Mutating an antibody against a YcfA family protein

The target is a small protein of the YcfA family, with this sequence: MPKLPVLTPRDVIRILEKRGFVLDRAKGSHHIYLHPDTKRRTVVPVHRRDLPQGTLLSILKQAGIDREELEELL

The binder is an antibody Fv with a heavy chain (HC) and a light chain (LC), each numbered sequentially. It starts as: VH: QVQLVQSGAEVKKPGASVKVSCKAFGYTSTKNTTHWVRQAPGQGLEWVGWIFPKFGTTNYAQKFQGRVTMTRDTSISTAYMELSRLRSDDTAVYYCAREGGPFGSSRYFDYWGQGTMVTVSS VL: DIQMTQSPSSVSASVGDRVTIACRASQSDDNYVNWYQQRPGKAPQLLIYATSNRQSGVPSRFSGSGSGTDFTLTINSLQPEDFATYYCQQKSYSTFTFGGGTKLEIK

Predicted starting complex, target first:
Amino acid sequence: MPKLPVLTPRDVIRILEKRGFVLDRAKGSHHIYLHPDTKRRTVVPVHRRDLPQGTLLSILKQAGIDREELEELL
Amino acid sequence: QVQLVQSGAEVKKPGASVKVSCKAFGYTSTKNTTHWVRQAPGQGLEWVGWIFPKFGTTNYAQKFQGRVTMTRDTSISTAYMELSRLRSDDTAVYYCAREGGPFGSSRYFDYWGQGTMVTVSS
Amino acid sequence: DIQMTQSPSSVSASVGDRVTIACRASQSDDNYVNWYQQRPGKAPQLLIYATSNRQSGVPSRFSGSGSGTDFTLTINSLQPEDFATYYCQQKSYSTFTFGGGTKLEIK
């Protein structure tokens, strides 16, 4: 299985917003994004470094964004 | 070959709305975010917002929240910006621009439309 | 939101001069800046992206540098076609901000 791209929290937030997620609330370094139609929530740890692959996978899974859709959002 | 062609100049009265179009040529319009940027006479560039045509999702500068609506028609590769409750300080040239750059790098506006002059006068 | 402060707001120079334009971001959220050139009556054109990379077709007399909150555009040996207004631009998450512009005029 090909590896996910290396993305920062800012990259991920942009992907979520392009897909229709909006910031629901920020709790410290954890920003919660909500999709108003699907009601899915995902948590983005905002800091300055690249996200670990496992964290990125978890964010995308919670958002309901599969590999094909991610490629369209990049 | 990339080109963005905008609709013609508009003259409007205060309180009216205007809808400017931006037709994309030479690229798949659903793959790139389209931005709107305005410039009042003798003034600088002011970012209005973006639309991602694939999903129709948008983000607007706070100043324009509640007055601007961006839409698109993917079948004709055209993006639209509608600004309502116009006032004289909305007089400006409105540009559309394509967002370029690889994801994970700086995001820049590599191609611009020719601009649409919108004049709001009594 | 990021605010971008450009200086100077205008500069008078002669053909052959070297000009440096500064751009400062209010926060260090993005380490990159883009520069645009706008000739009178024309749409802006991308000049420099990601701080220091020239767009295709841009002469080597244009260079960009900087990091953090402080960025510069340098034009070496000005040519008649370089008299224009220059804007810096940065993004912050999903919003985008331009500097106020620097008008470069012939002395």

The site centers on a charged target helix bearing Arg10, Asp11, Arg14, Glu17 and Lys18, alongside the C-terminal helix and nearby loops. All structures and binding effects described here come from computation rather than experiment.

What happens when HC glutamate 99, which forms a salt bridge with target Arg14, changes to tryptophan? The predicted effect is strongly negative, and the mutant cannot be placed reliably on the target. The lost charge pair, the added bulk, or both may be responsible.

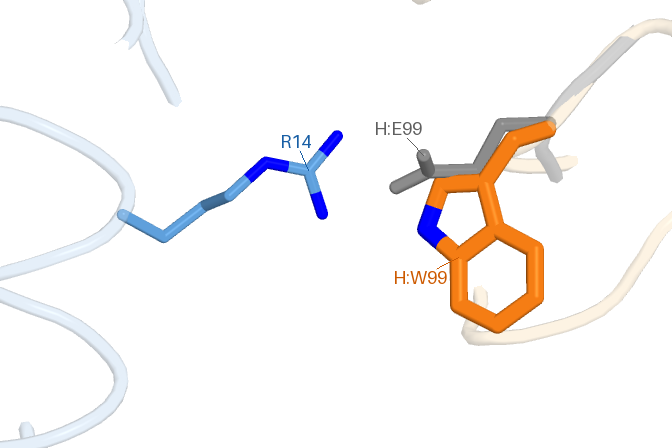
HC glutamate 99 (gray) to tryptophan (orange), overlaid on the earlier pose beside target Arg14 (blue). Here and below, any dashes link polar atoms that lie close in one sampled model; some don't hold up in repeat predictions, and the text doesn't count them.

How does HC phenylalanine 52 to leucine fare? The original ring rests against target Lys18 and Leu73. This mutant is predicted to bind far worse, and no dependable binding arrangement emerges. Hydrophobicity alone appears insufficient here.

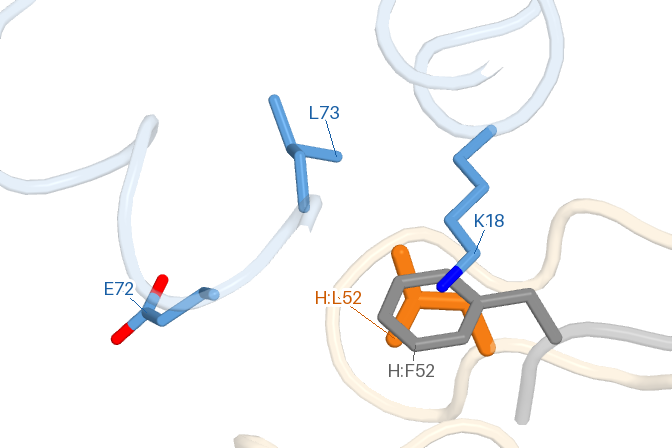
HC phenylalanine 52 to leucine, with target Lys18, Glu72 and Leu73.

What about HC phenylalanine 52 to histidine, at the same contact with target Lys18 and Leu73? The predicted effect is about neutral, so phenylalanine stays. Histidine keeps the Lys18 contact and trades Leu73 for a hydrogen bond to the backbone of target Glu72. Its flat ring may preserve a fit that leucine cannot.

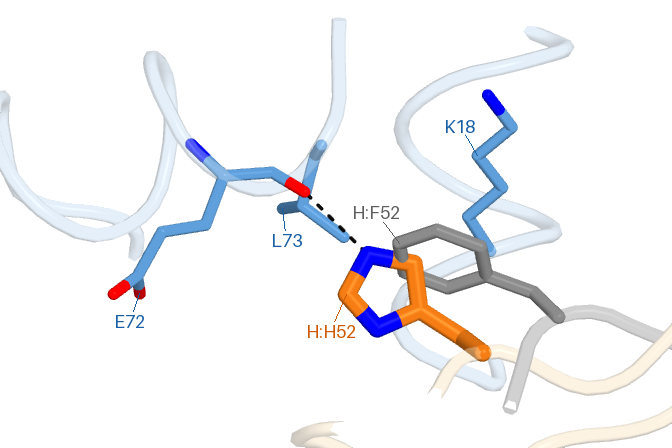
HC phenylalanine 52 to histidine, with target Lys18, Glu72 and Leu73.

What comes of LC aspartate 29 to glutamate? The aspartate lies against target Arg10 in a salt bridge. Predicted binding is essentially unchanged, and the mutation is set aside. Glutamate hydrogen-bonds to Arg10 through its own backbone instead, suggesting that this salt bridge is dispensable.

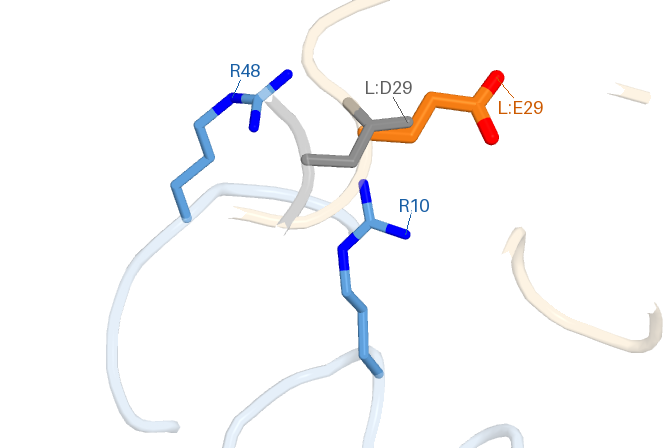
LC aspartate 29 to glutamate, with target Arg10 and Arg48.

What does HC tryptophan 50 to asparagine do? The tryptophan covers target Glu17 and Lys18. The change is computed to be highly unfavorable and leaves the antibody's placement uncertain. A small amide probably cannot replace the ring's broad surface.

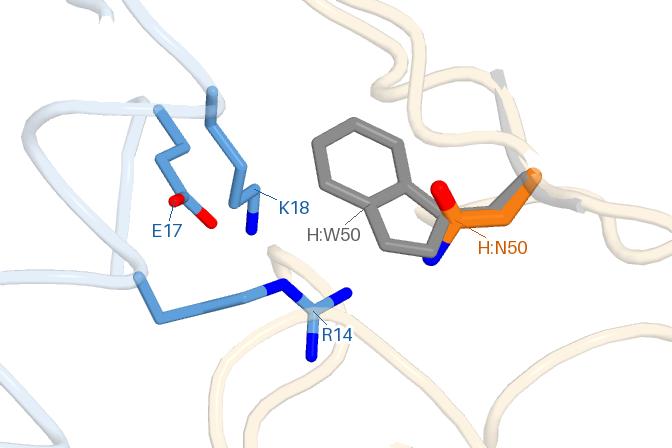
HC tryptophan 50 to asparagine, overlaid on the earlier pose with target Arg14, Glu17 and Lys18.

What follows from HC glycine 104 to arginine? This CDR-H3 glycine only grazes target Asp11. The mutant is predicted to bind better and becomes the working design. Arginine forms salt bridges with target Asp11 and Asp50, and it both touches target Val6 and hydrogen-bonds to its backbone. It seems to supply a partner for a largely unused acidic patch.

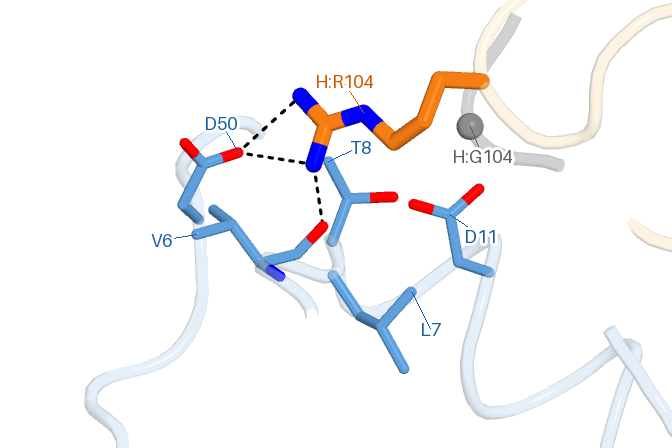
HC glycine 104 to arginine, with target Val6, Asp11 and Asp50.

How does HC phenylalanine 103 to tyrosine compare? The phenylalanine nestles among target Leu7, Asp11, Arg14, Ile15 and Leu74. The predicted effect is positive, and tyrosine joins the working design. Its ring meets target Pro5, Leu7 and Leu74. The hydroxyl may encourage a different ring position, but the contacts do not clearly explain the gain.

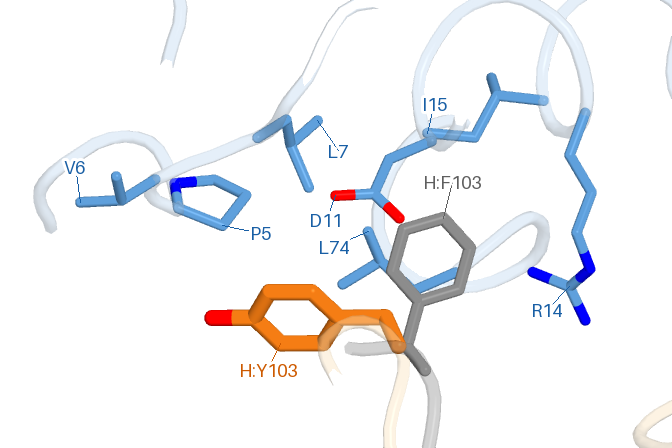
HC phenylalanine 103 to tyrosine, with target Pro5, Leu7, Arg14 and Leu74.

What results from HC threonine 33 to aspartate? The threonine just brushes target Arg14 and Lys18. This mutant is inferior by the score and is dropped, although aspartate forms salt bridges with both. Stripping water from its charge may cost more than those pairs return.

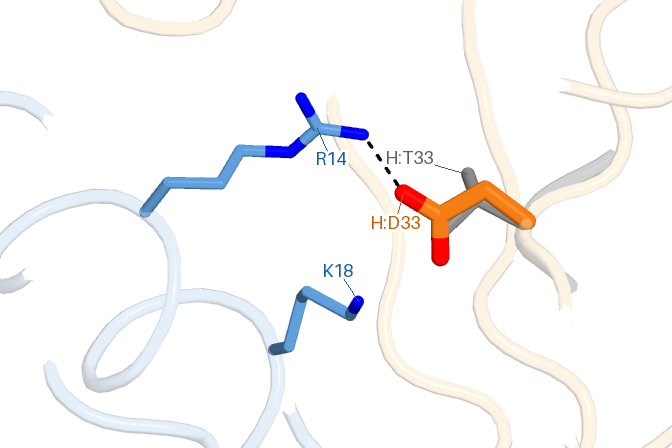
HC threonine 33 to aspartate, with target Arg14 and Lys18.

And HC phenylalanine 52 to glutamine? In the working design, the ring still contacts target Lys18 and Leu73. The mutant is predicted to bind worse. Glutamine retains only Lys18, and neighboring HC Trp50 and HC Thr57 lose their packing against that lysine. Since histidine is tolerated and leucine is not, an aromatic ring is the likely requirement.

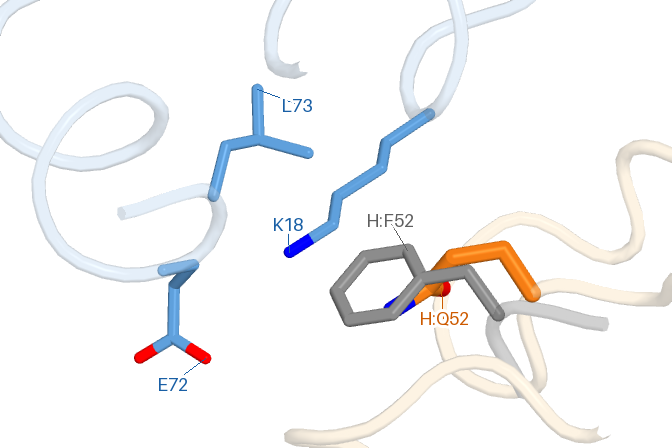
HC phenylalanine 52 to glutamine, with target Lys18, Glu72 and Leu73.

What happens with HC arginine 104 to lysine? The arginine now pairs with target Asp50 while touching target Val6 and hydrogen-bonding to its backbone. The two designs are about level by the score, so arginine remains. Lysine loses the hydrogen bond but keeps the packing and salt bridge, which presumably matter more.

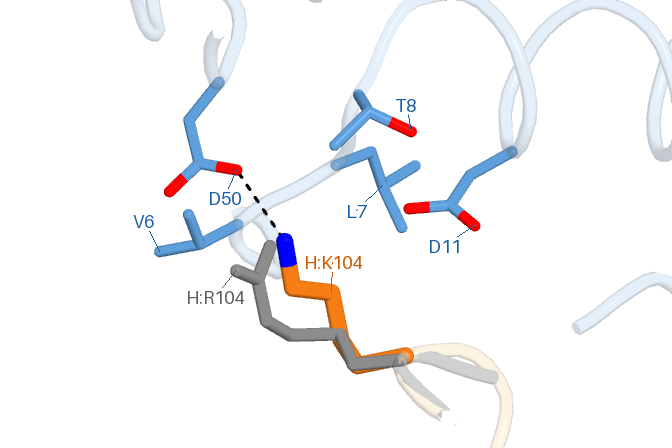
HC arginine 104 to lysine, with target Val6, Asp11 and Asp50.

What about HC arginine 104 to tyrosine, starting from those same contacts with target Val6 and Asp50? The predicted effect is negative, and arginine is kept. Tyrosine scarcely reaches Val6 and cannot form the salt bridge. This position appears to call for positive charge rather than bulk alone.

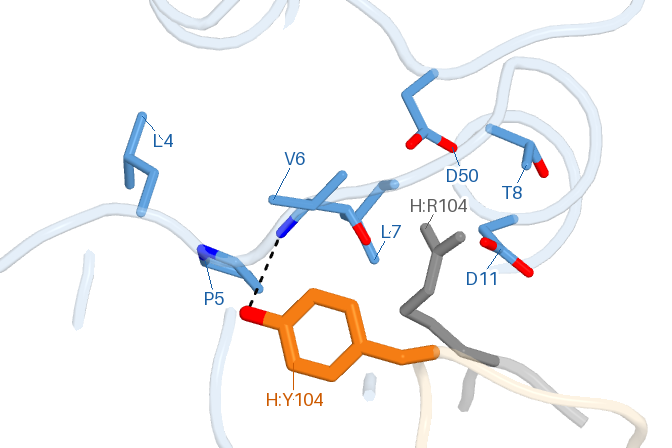
HC arginine 104 to tyrosine, with target Val6, Asp11 and Asp50.

How does HC arginine 107 to tyrosine turn out? The arginine sits near target Arg14, another positive charge. The change is computed to be roughly neutral and is not adopted. Tyrosine lies against target Arg10 and Arg14 and hydrogen-bonds to target Asp11, but HC Tyr103 loses target Leu7 and Leu74. Gains and losses along the loop may cancel.

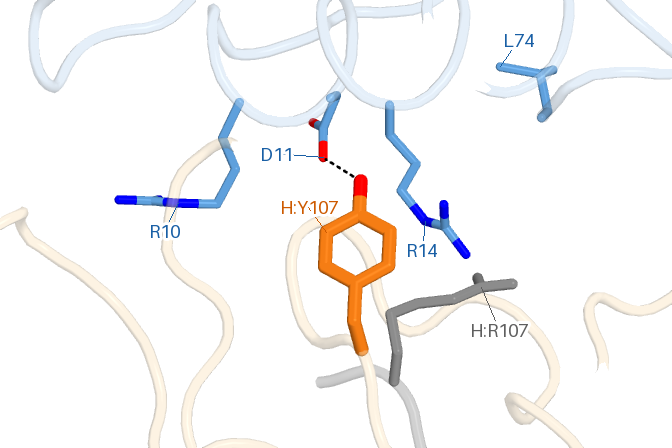
HC arginine 107 to tyrosine, with target Arg10, Asp11 and Arg14.

What does HC threonine 33 to phenylalanine do? The threonine still makes only glancing contact with target Arg14 and Lys18. The mutation is computed to be favorable and enters the working design. The ring spreads across target Arg14, Glu17 and Lys18, and the antibody shifts: HC Arg107 gains a salt bridge with Glu17, while HC Phe52 leaves target Leu73 and HC Trp50 leaves Lys18. Given the aspartate result, covering the hydrocarbon stems of these charged residues seems more useful here than pairing their charges, though the shift may also contribute.

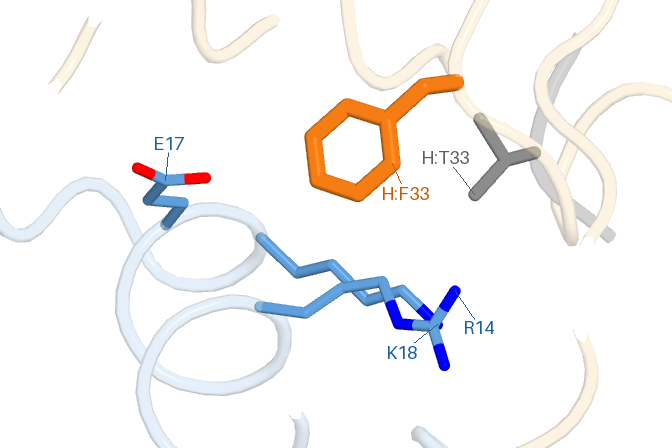
HC threonine 33 to phenylalanine, with target Arg14, Glu17 and Lys18.

What comes of LC asparagine 31 to leucine? The asparagine hardly reaches target Arg10 and Arg48. The mutant is predicted to bind about as well, and asparagine stays. Leucine leans on Arg48, but LC Tyr32 loses contact with Arg10, possibly offsetting the gain.

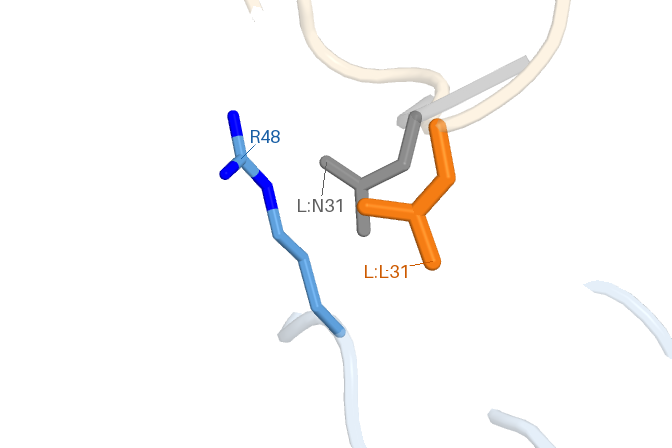
LC asparagine 31 to leucine, with target Arg48.

And LC asparagine 31 to aspartate, from the same faint contact with target Arg10 and Arg48? The predicted effect is negligible, leaving the working design unchanged. Aspartate forms a salt bridge with Arg48, while HC Glu99 loses its bridge to target Arg14 and LC Tyr32 loses Arg10. This looks like another even exchange.

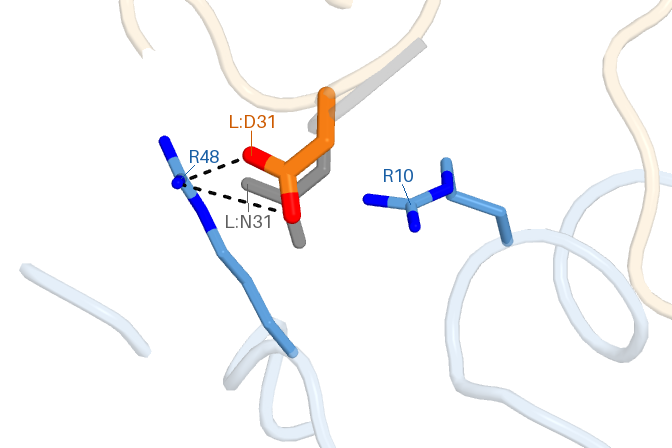
LC asparagine 31 to aspartate, with target Arg10 and Arg48.

The best design overall combines HC glycine 104 to arginine, HC phenylalanine 103 to tyrosine and HC threonine 33 to phenylalanine. It is predicted to bind far better than the starting antibody, with a confidently modelled interface. Its sequence is: VH: QVQLVQSGAEVKKPGASVKVSCKAFGYTSTKNFTHWVRQAPGQGLEWVGWIFPKFGTTNYAQKFQGRVTMTRDTSISTAYMELSRLRSDDTAVYYCAREGGPYRSSRYFDYWGQGTMVTVSS VL: DIQMTQSPSSVSASVGDRVTIACRASQSDDNYVNWYQQRPGKAPQLLIYATSNRQSGVPSRFSGSGSGTDFTLTINSLQPEDFATYYCQQKSYSTFTFGGGTKLEIK

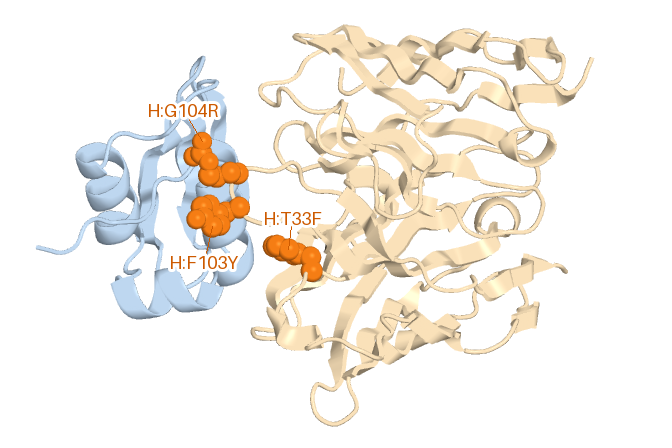
The whole final complex, with the target pale blue, the binder pale orange and the mutated side chains as orange spheres.

What does this target want from a binder? The predictions favor aromatic rings against its charged helix: phenylalanine at HC 33 over target Arg14, Glu17 and Lys18, tryptophan at HC 50 beside Glu17, and phenylalanine or histidine at HC 52 against Lys18. In CDR-H3 they favor tyrosine at HC 103 near target Leu7, and arginine or lysine at HC 104 to reach target Asp50. Glutamate suits HC 99, although its bridge to Arg14 disappears in one mutant without a net penalty.

The predictions argue against tryptophan at HC 99, asparagine at HC 50, leucine or glutamine at HC 52, aspartate at HC 33 and tyrosine at HC 104. The mutations tried at LC 29, LC 31 and HC 107 make little difference. A new salt bridge is no guarantee of better predicted binding: added charge is favored at the acidic patch, while added aromatic surface is favored at the middle of the helix.